# Tuning a helical minibinder against ribosomal protein S18-alanine N-acetyltransferase

The starting design was a 93-residue minibinder that laid two helices against ribosomal protein S18-alanine N-acetyltransferase from Bacillota. All structures and binding effects described here came from computer modelling, with nothing measured at the bench.

Target sequence: MTIEPLLKEDLDSIILLEQELYLKPWQKKDFLYELEENPFAYYFKMVDNQKIIGYMGFWITFDIAQITKISICKAYQGKKLSYILMQDLEKRVRLAHCKSLSLEVRISNQVAIHVYQKCGFKIETLRKDYYDNHEDAYLMVKELNGNDYFSDRNEL

Starting binder: MEEEEEADAFKAFIQALIIKKMQEMAELYRRLREKGDEEHAEKVRDIFNKMMKIYFKFFESDDLESYEEVYEELEELMEELKELEEEVEEEEQ

The predicted pose of the binder on its target:
Amino acid sequence: MTIEPLLKEDLDSIILLEQELYLKPWQKKDFLYELEENPFAYYFKMVDNQKIIGYMGFWITFDIAQITKISICKAYQGKKLSYILMQDLEKRVRLAHCKSLSLEVRISNQVAIHVYQKCGFKIETLRKDYYDNHEDAYLMVKELNGNDYFSDRNEL
Amino acid sequence: MEEEEEADAFKAFIQALIIKKMQEMAELYRRLREKGDEEHAEKVRDIFNKMMKIYFKFFESDDLESYEEVYEELEELMEELKELEEEVEEEEQ
């Protein structure tokens, strides 16, 4: 099992997983734009026996990281693989010297919220009418090990 | 279809505009933090996060009408950014 950069050659497989996992899947052209034109974006795939079983994406702007996608195919869910993927994501953003990591999650998705809380994320804010079905979202934030970004600012 | 090509071109234009504005905001955020202007830096971060949300609405949309609605939201947010930029410039005088 490995976690590797997502390539444009992977996108046909990714789209099949998107359609399996989401009511409103991203389109292939959206992923392609993220991979080729978006300087903030980084995407990775989780591979087991040459099969893509999960994928993730995040944006980095200076010292802040925001998760845009983190997904495990249905057949592999319930095997703690989302924690492995999240740990790898966190390692990468820490190597980029990010001070915080955030994500948005539907308030109805209690399973994901529980997973994120176990990963050290805390609910920071409620965002009303965030999704296309007018469902609210939680903004969840994990402060990364190391100094608070604003506290360190005063020492520089 | 010609209408589909028009919608794709408009989407690409808006995405490029958003990315350009976000890069400008990231630079402004950096400058404000270096000056110790945390208040304006946080306002820039708030606008940045709103613009990121607008950007991802394209992943939920697939027609010209939806893209035009997203562009209207973007225009309102760009006006908010312009007002913030003017406020920052006035305090630097």
């Amino acid at each position: 099992m490995t976690i590797e950069p997502l390539l444009k050659e992977d996108l046909d497989s990714i789209i099949l997983l998107e359609q399996e996992l989401y009511l409103k899947p991203w389109q292939k052209k959206d992923f392609l734009y993220e991979l080729e034109e978006n300087p903030f974006a980084y995407y990775f795939k989780m591979v087991d026996n040459q099969k893509i079983i999960g994928y993730m994406g995040f944006w980095i702007t200076f010292d802040i990281a925001q998760i845009t996608k983190i997904s495990i195919c249905k057949a592999y869910q319930g095997k703690k693989l989302s924690y492995i993927l999240m740990q790898d994501l966190e390692k990468r953003v820490r190597l980029a010297h990010c001070k915080s990591l955030s994500l948005e999650v539907r308030i109805s998705n209690q399973v994901a919220i529980h997973v994120y809380q176990k990963c050290g994320f805390k609910i920071e804010t409620l965002r009303k009418d965030y999704y296309d079905n007018h469902e609210d979202a939680y903004l969840m934030v994990k402060e990364l090990n190391g100094n608070d970004y604003f506290s360190d600012r005063n020492e520089l | 279809m010609e209408e589909e090509e028009e919608a794709d071109a408009f989407k690409a234009f808006i995405q490029a505009l958003i990315i350009k504005k976000m890069q400008e905001m990231a630079e402004l955020y950096r400058r404000l933090r270096e000056k110790g202007d945390e208040e304006h830096a946080e306002k820039v971060r708030d606008i940045f996060n709103k613009m990121m949300k607008i950007y991802f609405k394209f992943f939920e949309s697939d027609d010209l009408e939806s893209y035009e609605e997203v562009y209207e939201e973007l225009e309102e947010l760009m006006e908010e950014l312009k007002e913030l930029e003017e406020e920052v410039e006035e305090e630097e005088q």

Binder helix 1 ran from the target's K29 and D30, where it formed salt bridges, past Y33, P39 and F40 to the loop carrying F62. Helix 2 covered the target's strand residues W59, T61, I64, Q66 and T68 and reached on to W26 and E34. Each variant was compared with the parent sequence, meaning the best design up to that point.

## Helix 1 at the target's P39 loop

As long as I19->M was included, the binder was predicted to outbind the starting design. The isoleucine in helix 1 had rested on the target's P39 and F40. Methionine kept both and extended to N38, while binder A26 also came into contact with target F40. A longer, flexible side chain may follow this loop more easily than one that branches next to the backbone. M19 became part of the parent sequence.

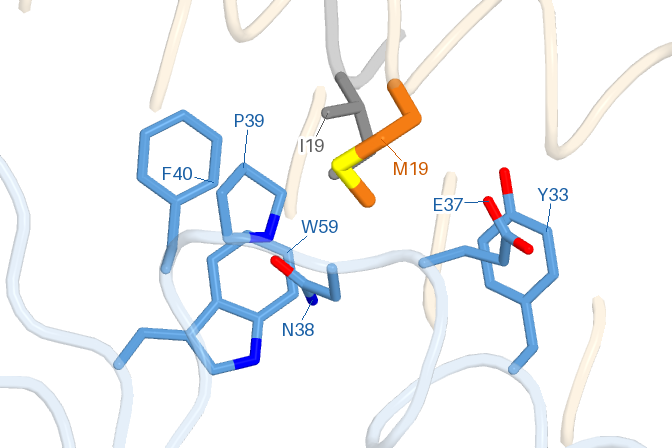
I19->M near the target's N38, P39 and F40, with the old side chain in gray, the new one in orange and target residues in blue. Each close-up shows one of several predicted models, with close polar atoms joined by dashes; only those that persist from model to model count as bonds in the text.

## Helix 2 across the target's W26 and W59

After F59->M, the binder was predicted to bind far more loosely. Binder F59 had lain against the target's W26, D30 and E34, and with methionine there the model could not place the binder reliably. Methionine is hydrophobic too, so the loss suggests that the broad, rigid face of the ring mattered. F59 stayed.

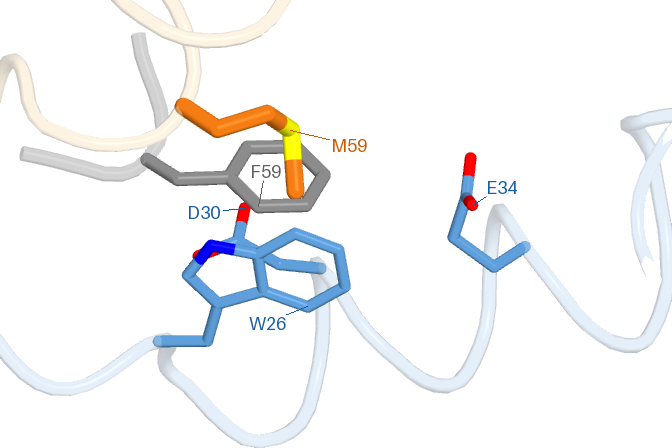
F59->M beside the target's W26, D30 and E34.

F48->H was expected to weaken binding severely. In the parent, this helix 2 phenylalanine sat among the target's F40, W59, T61 and F62, a largely aromatic patch. The variant gave no trustworthy complex. Histidine is smaller and more polar, and it probably fitted poorly in such greasy surroundings, so F48 was kept.

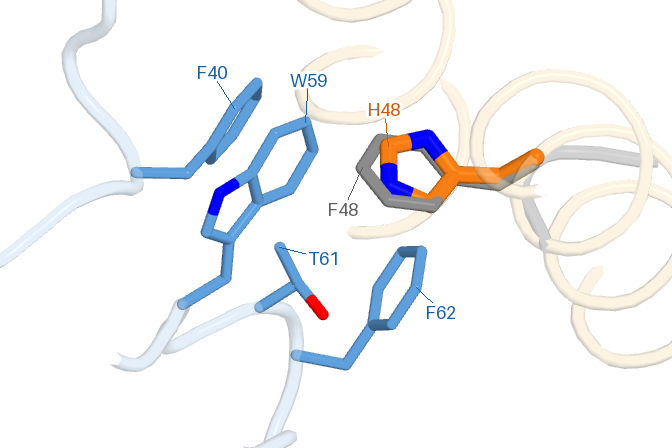
F48->H overlaid on the parent's pose, with the target's F40, W59, T61 and F62.

With M52->H swapped in, the design ended up a weaker binder in the prediction. Histidine still met the target's W59 and Q66, as methionine had. Elsewhere, however, binder F48 lost touch with target W59, binder Q15 lost a backbone hydrogen bond with target Y33, and binder K53 came close to the like-charged target R127. A stiff polar ring may have unsettled the fit around it. The mutation was dropped.

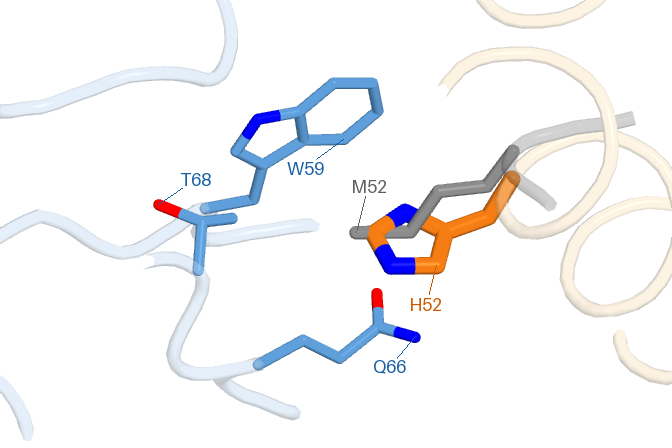
M52->H next to the target's W59, Q66 and T68.

Next came F56->Y, and predicted affinity improved. The helix 2 phenylalanine had contacted the target's W26, W59 and T68. Tyrosine preserved these, reached target E34, and hydrogen-bonded to both E34 and W59. The added hydroxyl apparently found polar partners without displacing the ring, and the variant came out ahead even though binder Q15 lost its backbone hydrogen bond with target Y33. Y56 joined M19 in the parent sequence.

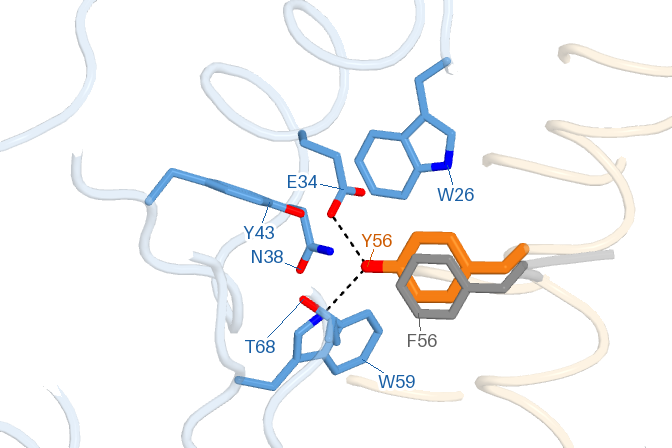
F56->Y among the target's W26, E34, Y43, W59 and T68.

## Along both helices, from the target's N38 to F62 and W26

As long as it carried M19->Y, the binder was predicted to fall far short of the parent. Methionine had fitted along the target's N38, P39 and F40, but the tyrosine variant had no dependable docked position. A large, rigid ring was probably more than this stretch of loop could accommodate. M19 remained.

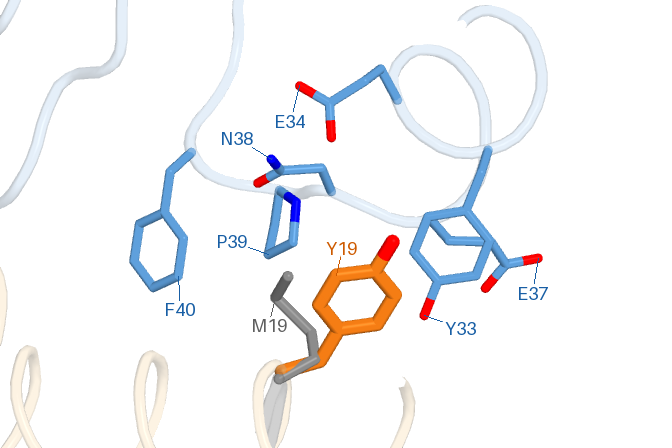
M19->Y superimposed on the parent's pose, near the target's Y33, N38, P39 and F40.

After E34->F in binder helix 1, computed binding was much looser. The binder's glutamate had only grazed target F62, and in principle a phenylalanine could have stacked against that ring. Instead, the model no longer settled on a convincing complex. So faint an original contact does not explain a loss this large. The glutamate was retained.

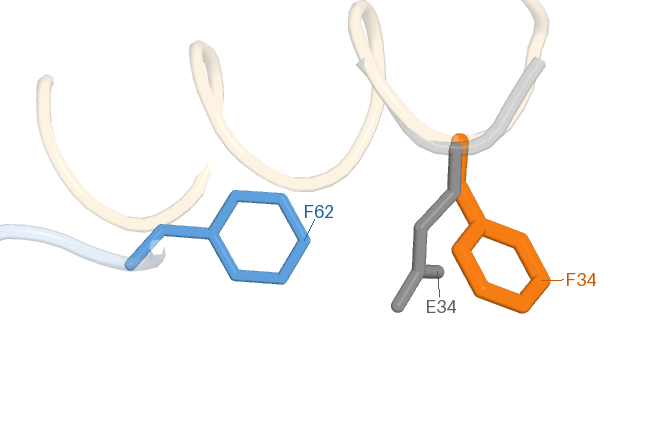
Binder E34->F placed on the parent's pose, alongside the target's F62.

F59->Y was expected to weaken binding sharply. It added only a hydroxyl to the helix 2 ring lying against the target's W26, D30 and E34, yet the binder could not be positioned with any certainty. Perhaps the hydroxyl lacked room or a suitable partner. With methionine also faring badly, this site appeared to need both the shape and the nonpolar edge of phenylalanine, which stayed.

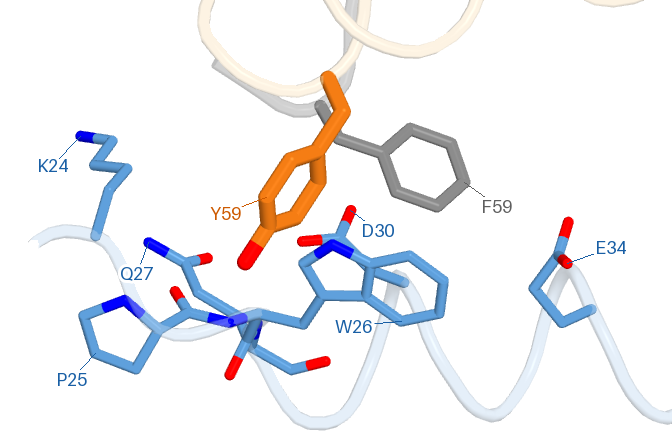
F59->Y laid over the parent's pose, with the target's K24, P25, W26, Q27, D30 and E34.

Swapping in Y29->R left a much weaker binder, according to the model. In the parent, this helix 1 tyrosine leaned on the target's F62 and I64 and hydrogen-bonded to D63. Arginine made a salt bridge with D63 but gave up the contacts with F62 and I64. Binder A26 picked up target F62, while binder M22 lost target F40. A charge pair on a loop, probably competing with water, seems to have been a poor trade for a ring offering both packing and a hydrogen bond. Y29 was kept.

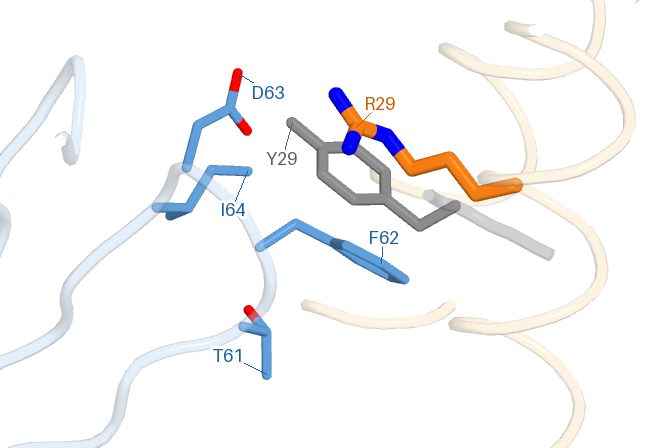
Binder Y29->R at the target's T61, F62, D63 and I64.

## Binder side chains around the target's W59 and Y33

For M52->I, computed affinity worsened greatly. Methionine had spanned the target's W59 and Q66, whereas isoleucine touched only W59. Being hydrophobic was evidently not enough. The shorter, branched side chain may have fitted awkwardly between helix 2 and the target's strands, although the contacts alone do not account for the size of the drop. The parent was unchanged.

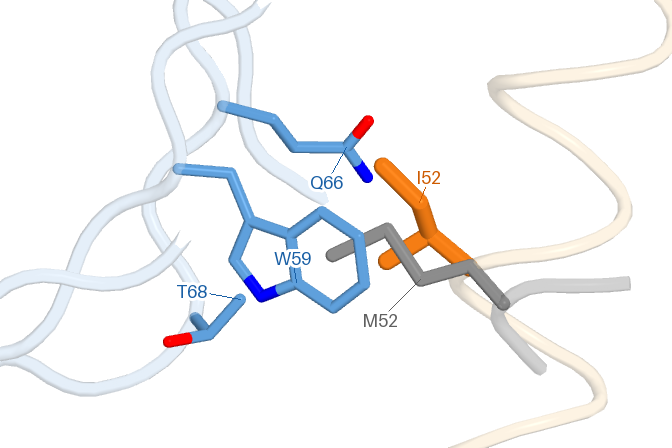
M52->I facing the target's W59, Q66 and T68.

With M19->L included, the binder was predicted to track the parent closely. Leucine held on to the target's N38 and F40 and exchanged P39 for Y33. New hydrogen bonds also appeared, a backbone one between binder A16 and target Y33 and another between binder Y55 and target N38, but they brought no clear benefit. Leucine and methionine both reached N38 and neither branches next to the backbone, which may be why they behaved alike. M19 stayed in place.

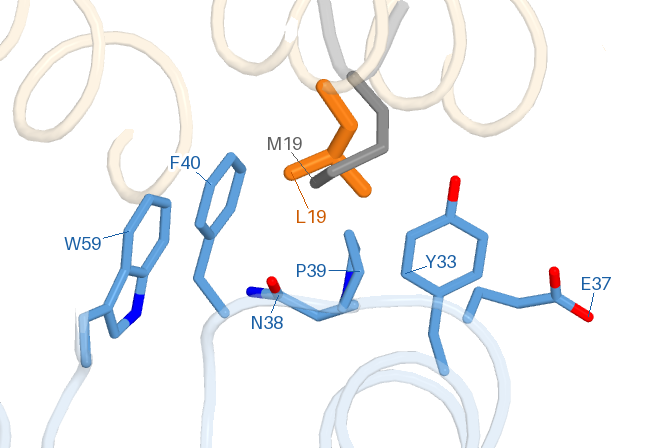
M19->L by the target's Y33, N38, P39 and F40.

After M52->Y, the binder was predicted to hold the target far more loosely. No credible complex emerged once tyrosine replaced the methionine lying over the target's W59 and Q66. Taken with histidine and isoleucine, this suggested a confined space best filled by a slender, flexible chain. M52 was kept again.

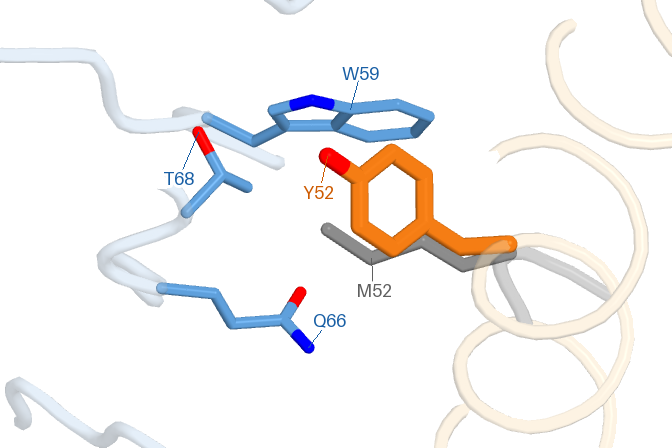
M52->Y overlaid on the parent's pose, with the target's W59, Q66 and T68.

Y55->L was expected to reduce binding drastically. This helix 2 tyrosine had nestled against the target's Y33, E34 and W59 and hydrogen-bonded to E34. The leucine variant could not be docked with confidence. It removed both the ring and the hydroxyl, so either or both could have been responsible. Y55 remained.

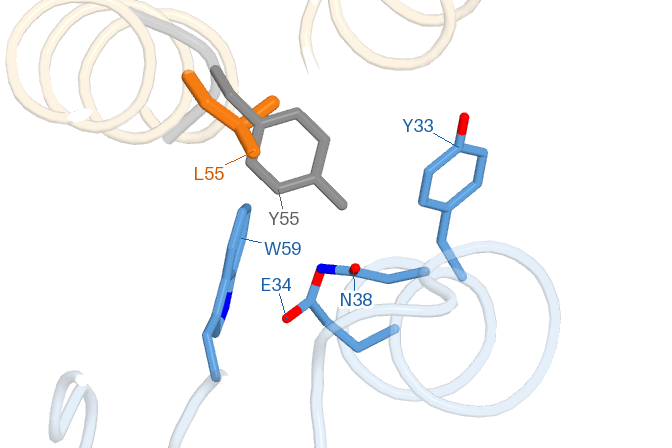
Y55->L superimposed on the parent's pose, among the target's Y33, E34, N38 and W59.

## Helix 2 over the target's T61, I64 and Q66

With R45->F swapped in, the design ended up a stronger binder in the model. The arginine had contacted only target I64, with no salt bridge to make use of its charge. Phenylalanine covered the target's T61, I64 and Q66, and binder Y56 gained a hydrogen bond to target Y43. A flat nonpolar ring probably suited this uncharged strand surface better. F45 was carried forward with M19 and Y56.

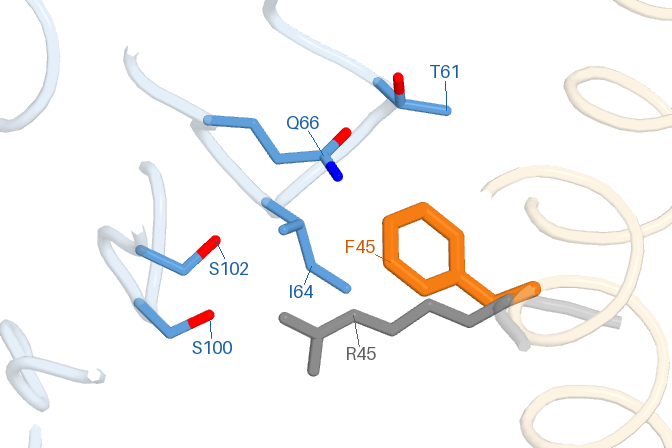
R45->F over the target's T61, I64 and Q66, with S100 and S102 also drawn.

M52->H was then tried on this new parent, and predicted affinity worsened. This time histidine touched target W59 but not Q66. The contact changes differed from the earlier histidine variant while the result was the same, which points to a poor match between the polar ring and this site more than to any single lost contact. Methionine stayed.

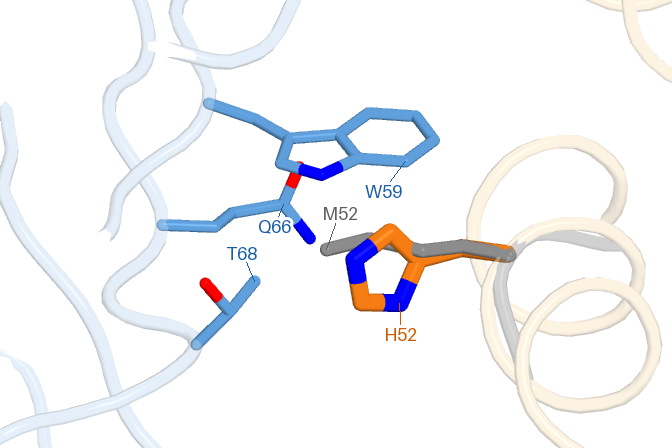
M52->H in the F45 background, beside the target's W59, Q66 and T68.

As long as F45->D was present, the binder was predicted to underperform the parent by a wide margin. The phenylalanine had covered the target's T61, I64 and Q66, and with aspartate the model found no reliable arrangement. A short, charged side chain would offer little packing and be costly to shield from water here, consistent with the gain on replacing arginine. F45 was retained.

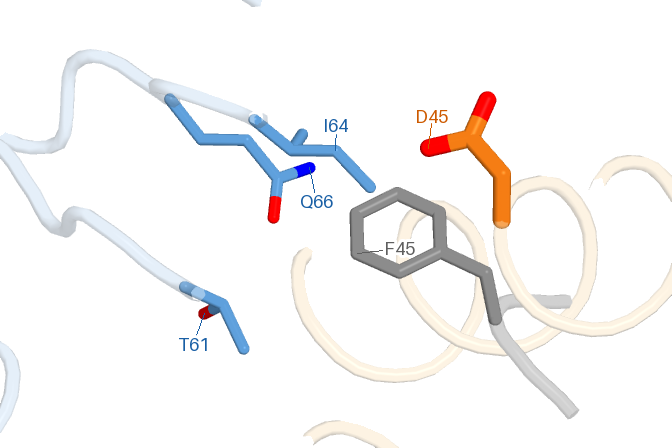
F45->D near the target's T61, I64 and Q66.

## The target's F62 loop and W26 patch

After A26->P, the binder was predicted to bind more loosely. Alanine had touched target F40, and proline added F62. Binder F45 and F48 also gained target F62, and binder Q15 recovered its backbone hydrogen bond with target Y33. However, binder Y29 lost its hydrogen bond to target D63 and its contact with I64, and binder R30 came away from target F62. Proline cannot donate a helical backbone hydrogen bond, so it may have bent helix 1 and shifted the following turn. A26 was kept.

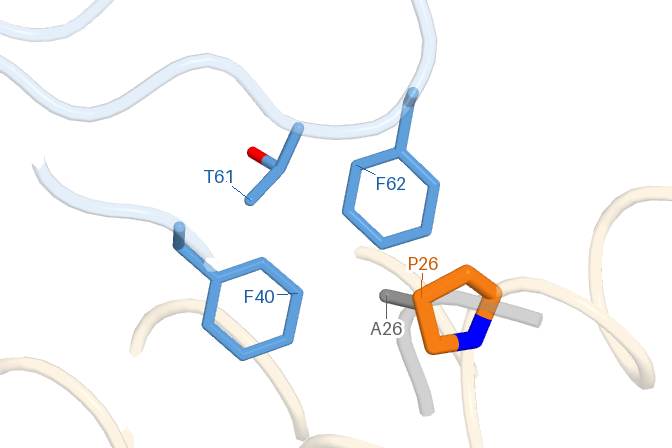
Binder A26->P next to the target's F40, T61 and F62.

Y56->M was expected to weaken binding greatly. Methionine still touched the target's W59 and T68, but it lost W26 and E34 along with the hydrogen bonds to E34, Y43 and W59. Further off, binder Y29 lost target I64, binder F45 lost target Q66, and binder K53 lost its hydrogen bond to the backbone of target Y130. Together with the earlier phenylalanine comparison, this suggested that the ring filled the site and the hydroxyl secured it. Y56 stayed.

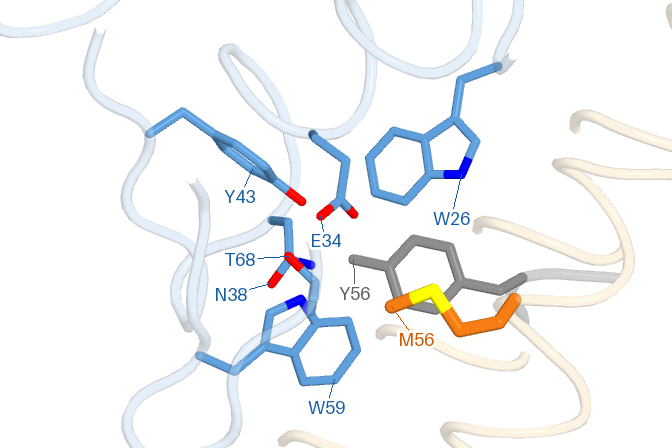
Y56->M among the target's W26, E34, Y43, W59 and T68.

## The complete interface

The best design overall combined I19->M + R45->F + F56->Y. It was predicted to bind far better than the starting design, and its interface was modelled with confidence.

Final binder: MEEEEEADAFKAFIQALIMKKMQEMAELYRRLREKGDEEHAEKVFDIFNKMMKIYYKFFESDDLESYEEVYEELEELMEELKELEEEVEEEEQ

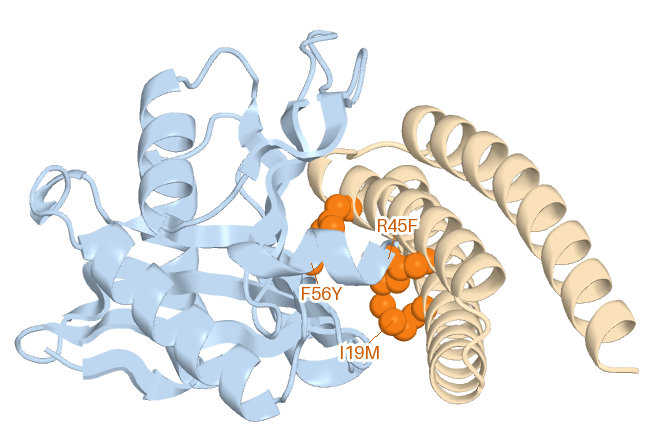
The whole final complex, with the target in pale blue, the binder in pale orange and the side chains that differ from the start as orange spheres.

## What this target wants from a binder

The predictions favored an aromatic face on binder helix 2. That meant phenylalanine at position 45 over the target's T61, I64 and Q66, at 48 against its F40 and W59, and at 59 against its W26. Tyrosine was preferred at binder positions 55 and 56, where the hydroxyls could reach target E34. Amid these rings, position 52 did best with a slender methionine across the target's W59 and Q66.

On helix 1, the predictions favored methionine or leucine at position 19 along the target's N38 to F40 loop. They also favored tyrosine at 29, which both leaned on the target's F62 loop and hydrogen-bonded to its D63.

The modelled results argued against charge at binder position 45, histidine at 48, rings or isoleucine at 52, and tyrosine at 19 or 59. Giving up the ring at 29, 55, 56 or 59 was also costly, as were proline at 26 and phenylalanine at 34. The predicted gains all came from side chains that kept their existing contacts and reached further target residues.